Designing a minibinder against bacterial protein rlx

Target, protein rlx: MIATTKLSATKSTSRAINYAEKRAIEKSGLNCDVDYAKSSFKPTLELYSKTDGNQGHVIIQSFKPDEVTPEQCNQLGLELAEKMAPNHQVTVYTHNDTDHVHNHIVINAIDLETGKKFNNNKQTLRDLRDFNDEVCQEHGLNVPKKDTARLRYTQTEKAIAHPNTKSTVQYSWKDEIREAIDQSQATNMDEFKDHLNQHDIEIERVTLKSITYRHLAENKKVRGRKLDEDYNKGGIEGGFERQIQRRRQQERDSDTDFQPKRPTSNHDESTERDTSITNNY

Starting binder: DEEFRRKHREYLEKFEKDPTDLKVIDEWIALLKDFLKDNPKDMDMNVYYAYMFMNRKKAEEANQ

All structures and binding outcomes here are computed predictions, with no experimental measurements behind them.

1. The first replacement is Pro40→His, in a binder loop; the starting design has no reliable placement on the target, so the proline has no assignable partners. Introducing it is predicted to leave binding about the same. The binder's placement is still uncertain, and the starting design remains the parent sequence.

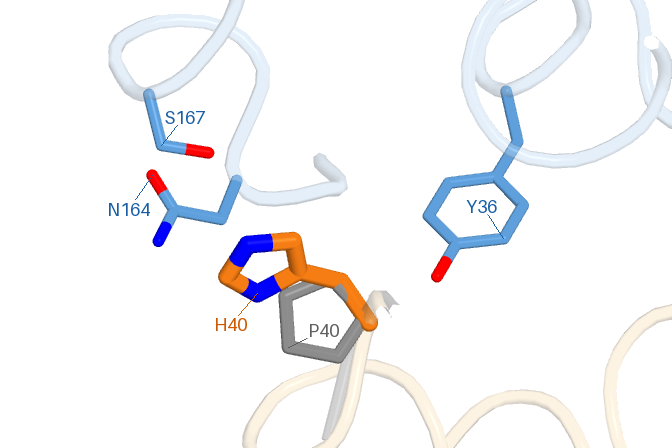
Pro40→His near target Tyr36, Asn164 and Ser167, with the old side chain gray, the new one orange and target residues blue. Throughout, dashed lines are the polar contacts of just the one model drawn; the discussion ignores those that don't recur across predictions.

2. Lys57→Arg changes a helix 3 residue that likewise has no defined partners. It is favorable for predicted binding and enters the parent sequence. The binder now docks convincingly: Arg57 rests against target Leu30, forms a salt bridge with Glu82, and hydrogen-bonds to Asn31 and the Pro86 backbone. Lysine is also positive, so the advantage probably lies in arginine's flat guanidinium group, which donates hydrogen bonds in several directions.

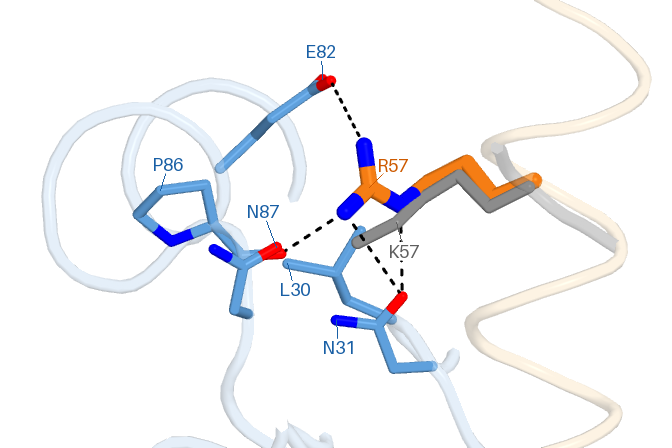
Lys57→Arg with target Leu30, Asn31, Glu82 and Pro86.

3. Let's talk about Met43→Ser + Asn46→Leu + Val47→Gln + Arg57→Tyr, all in helix 3. Met43 grazes target Pro43 and Glu46, Asn46 lies against Pro43, Val47 meets Leu47, and Arg57 holds the network just described. The combination badly hurts predicted binding and is dropped. No reliable docking remains. Losing the arginine is a likely cause, though the other replacements may contribute.

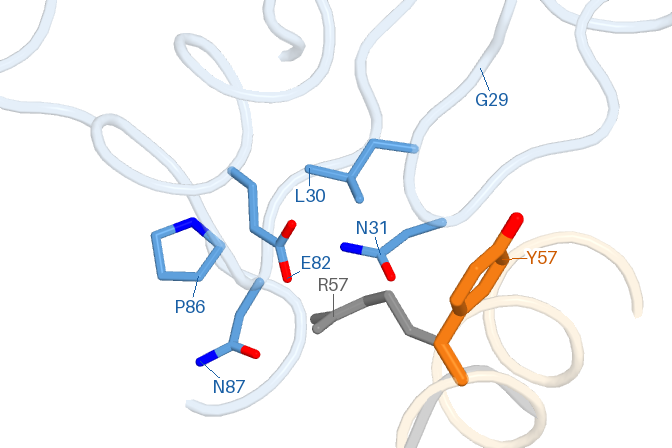
Arg57→Tyr with target Leu30, Asn31, Glu82 and Pro86.

4. Phe53→Leu + Met54→Leu alters helix 3 where Phe53 covers target Asn31, Cys32 and Asp33, and Met54 contacts Asn31, Asn87, Leu112 and Glu113. Once the pair is introduced, the modelled interaction strengthens, and both are kept. Leu53 retains Asn31 and Cys32, and Leu54 retains the methionine's partners. The binder shifts, bringing Arg57 snugly against target Glu82, while Leu36 and Tyr49 leave target Tyr36 and Tyr49 loses its hydrogen bond to Asp33. Compact leucines may seat the helix better, but neither can be credited separately.

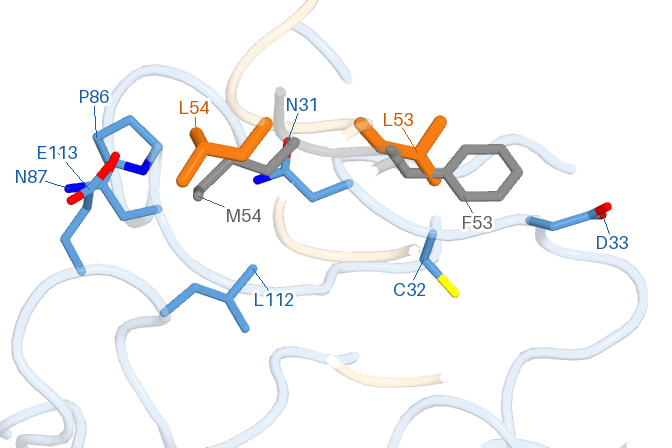
Phe53→Leu + Met54→Leu with target Asn31, Cys32, Asn87 and Leu112.

5. Arg9→Trp replaces a helix 1 residue with no lasting target contact. With it, the predicted affinity falls, so Arg9 stays. Tryptophan finds no stable partner either, and the contacts don't explain the loss.

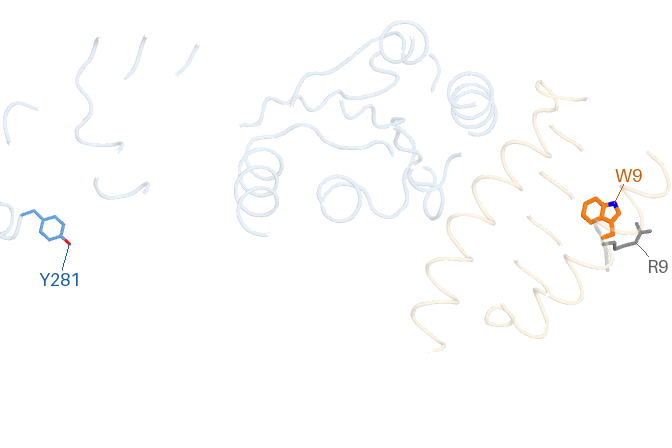
Arg9→Trp near target Tyr281.

6. In Leu12→Thr + Glu61→Asp, Leu12 of helix 1 is off the interface, while Glu61 of helix 3 sits near the similarly charged target Glu82. Neither the parent sequence nor this variant is clearly the better predicted binder, so the parent stands. Neither new residue engages the target. Aspartate appears to avoid the repulsion, but the pair brings no net benefit.

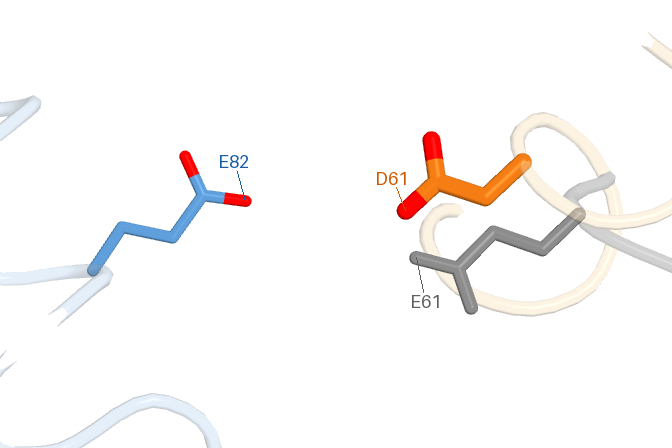
Glu61→Asp near target Glu82.

7. Glu13→His + Tyr48→Leu changes residues in helices 1 and 3 that have no consistent target partners. Introducing them is expected to lower binding, and they are discarded. The new side chains also stay unengaged, while binder Leu54 loses touch with target Leu112. An indirect effect on how helix 3 sits is possible.

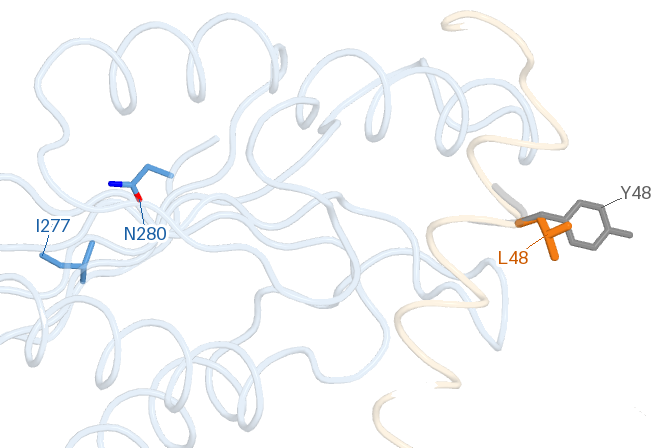
Tyr48→Leu near target Ile277 and Asn280.

8. Glu13→Lys + Glu16→Gln removes negative charges from helix 1, outside the interface. The pair is roughly neutral for predicted binding and is not retained. The binder shifts, but neither new residue settles against the target, which probably explains why charge matters little here.

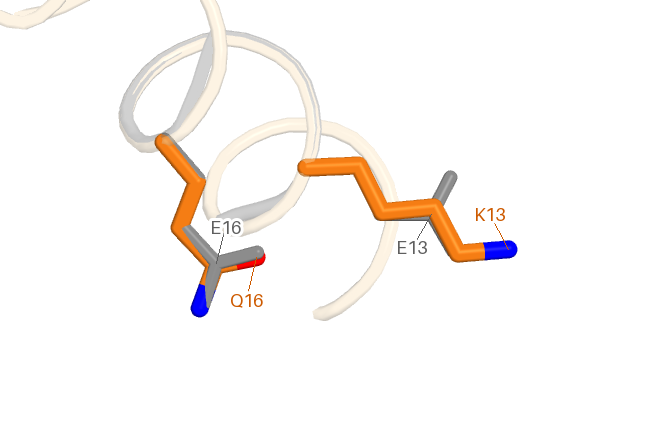
Glu13→Lys + Glu16→Gln, with no target residue near enough to show.

9. Consider Asn55→Gln in helix 3, where the asparagine makes no persistent target contact. It helps predicted binding and joins the parent sequence. Gln55 hydrogen-bonds to target Glu113, and binder Tyr49 regains its hydrogen bond to Asp33. The extra methylene plausibly gives the same amide the reach it needs.

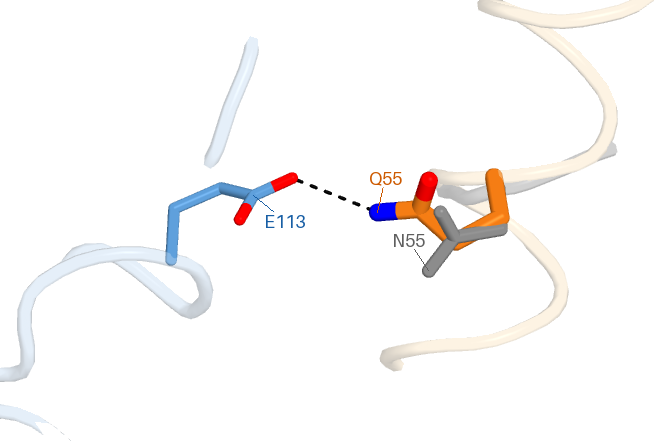
Asn55→Gln with target Glu113.

10. Next is Arg5→Val + Ala50→Tyr + Leu53→Lys + Lys58→Leu. Arg5 in helix 1 hydrogen-bonds to target Tyr281. In helix 3, Ala50 nestles against target Gln89 and Leu112, Leu53 meets Asn31 and Cys32, and Lys58 forms a salt bridge with Glu113. Once these replacements are introduced, the modelled interaction weakens sharply, and none is kept. The binder docks differently, with Val5 brushing target Asp33, Tyr50 brushing Leu47, and Lys53 and Leu58 unengaged. Crowding at position 50 and lost polar bonds could both contribute.

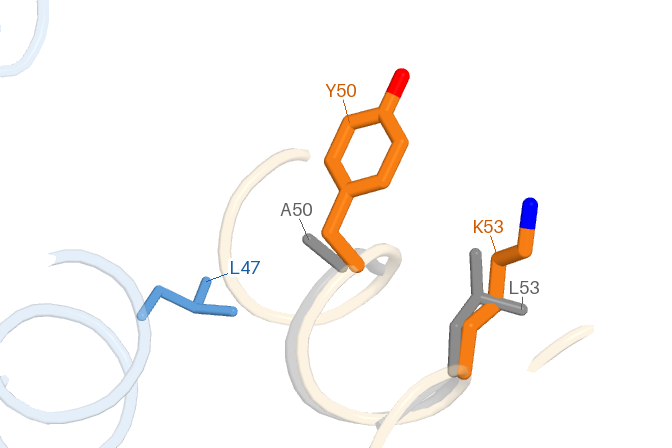
Ala50→Tyr + Leu53→Lys with target Leu47.

11. Ala50→Ser adds a hydroxyl to the small side chain facing target Gln89 and Leu112. With it, predicted affinity stays about where it was, and the parent sequence keeps alanine. Ser50 contacts Gln89 and hydrogen-bonds to it and to the target's Asn31 backbone. However, the Leu112 contact goes, binder Tyr49 releases target Asp33, and binder Tyr51 releases Ile277. The gains and losses may cancel.

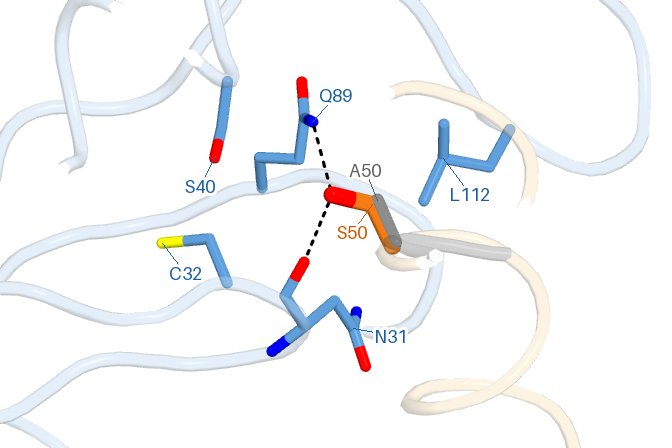
Ala50→Ser with target Asn31, Gln89 and Leu112.

12. Gln55→Ala + Arg57→Tyr replaces the glutamine bonded to target Glu113 and the arginine linking Leu30, Asn31, Glu82 and Pro86. Of the two designs, the parent sequence is by far the better predicted binder, and it stays. The variant cannot be placed reliably, like the earlier one carrying Tyr57. Tyrosine cannot form the salt bridge, making it the main suspect, although neither variant isolates it.

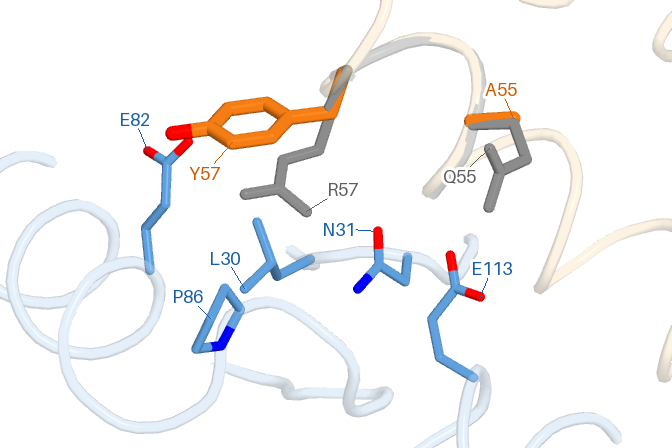
Gln55→Ala + Arg57→Tyr with target Asn31, Glu82, Pro86 and Glu113.

13. Asn46→Gln lengthens a helix 3 side chain that leans on target Pro43. Introducing it is predicted to leave binding essentially intact, and Asn46 stays. The binder shifts, but Gln46 still meets Pro43, so the added reach apparently finds nothing useful.

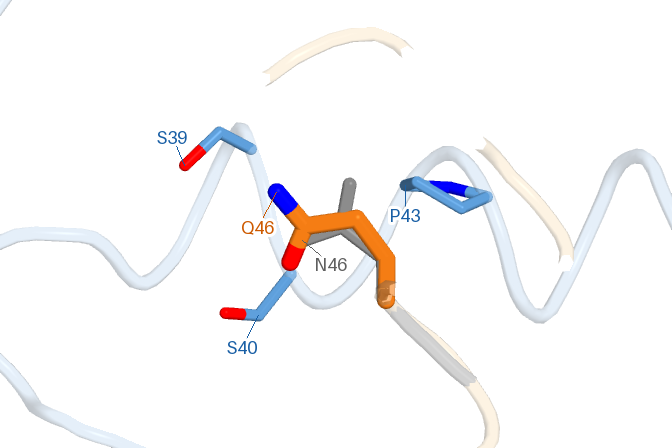
Asn46→Gln with target Ser39, Ser40 and Pro43.

14. Ala50→Ile + Gln55→Asn enlarges the residue against target Gln89 and Leu112 and shortens the one bonded to Glu113. This is strongly unfavorable for predicted binding and is rejected. The binder no longer has a dependable docking position. Variant 4 docks with Asn55 and differs from this one only at position 50, which points to isoleucine, probably too bulky for the space.

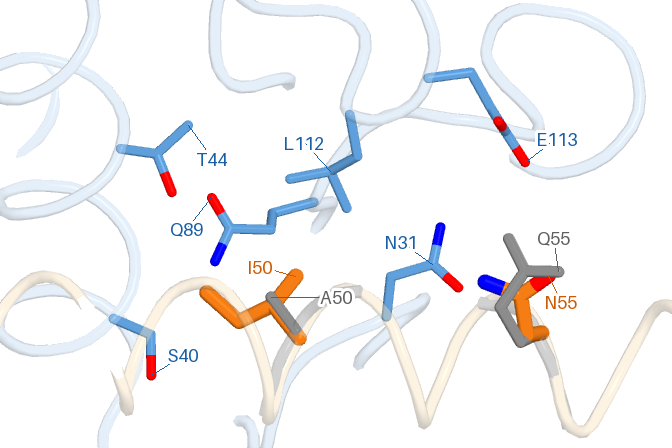
Ala50→Ile + Gln55→Asn with target Asn31, Gln89, Leu112 and Glu113.

15. Now take Met43→Lys + Ala50→Ser + Tyr51→Phe + Arg56→Gln, all in helix 3. Met43 lies against target Pro43, Glu46 and Leu47, Ala50 against Gln89 and Leu112, and Tyr51 against Ile277; Arg56 has no regular partner. The set helps predicted binding and is adopted. Lys43 keeps Pro43 and forms a salt bridge with Glu46, Ser50 hydrogen-bonds to Gln89 and the Asn31 backbone, Phe51 skims Leu112, and Gln56 stays free. Binder Leu36 regains target Tyr36, the Pro40 backbone hydrogen-bonds to Ser39, Asn46 moves from Pro43 to Ser39, and Val47 leaves Leu47. Ser50 alone is neutral, so the gain seems to need at least one companion replacement. The new salt bridge is a plausible but unproven contributor.

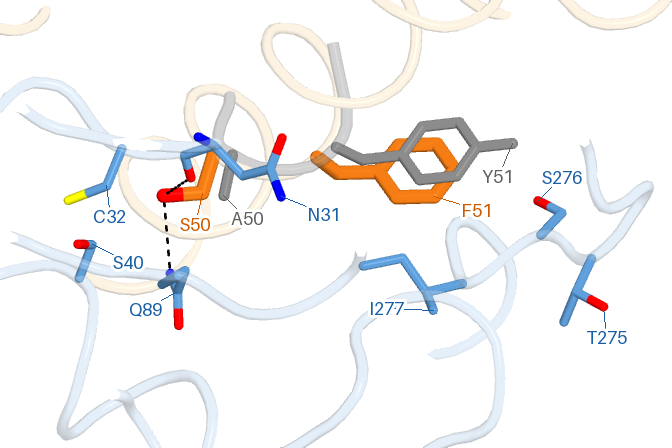
Ala50→Ser + Tyr51→Phe with target Asn31, Gln89 and Ile277.

Variant 15 is the best design overall, with a confidently modelled interface and far better predicted binding than the start.

Final binder: DEEFRRKHREYLEKFEKDPTDLKVIDEWIALLKDFLKDNPKDKDMNVYYSFMLLQQRKAEEANQ

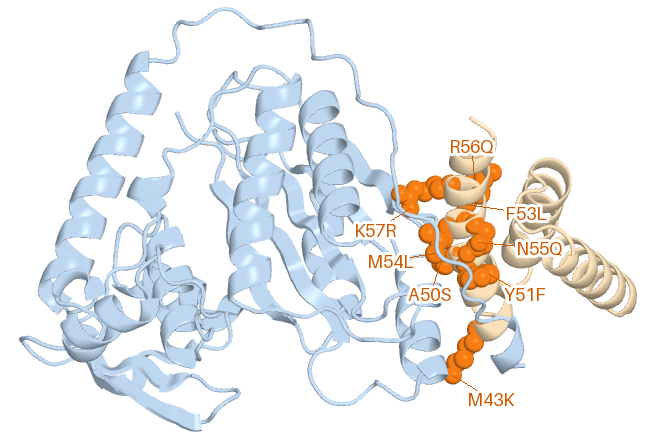
The final complex, with the target pale blue, the binder pale orange and side chains that differ from the start as orange spheres.

Against this target, the predictions favor an interface carried by binder helix 3. Its clearest anchor is arginine at 57, which reaches target Glu82, Asn31 and the Pro86 backbone. They also favor the leucine pair at 53 and 54 around target Asn31, glutamine at 55 to reach Glu113, and a small residue, alanine or serine, at 50 facing Gln89. Binder Lys43 opposite target Glu46, and binder Tyr49 against Asp33 and Tyr36, appear in the best model, though their individual value is untested.

The predictions argue against bulk at 50 and against giving up Arg57. Positions outside the interface also need care, since Trp9 and the His13 + Leu48 pair both lower predicted binding without steadily touching the target.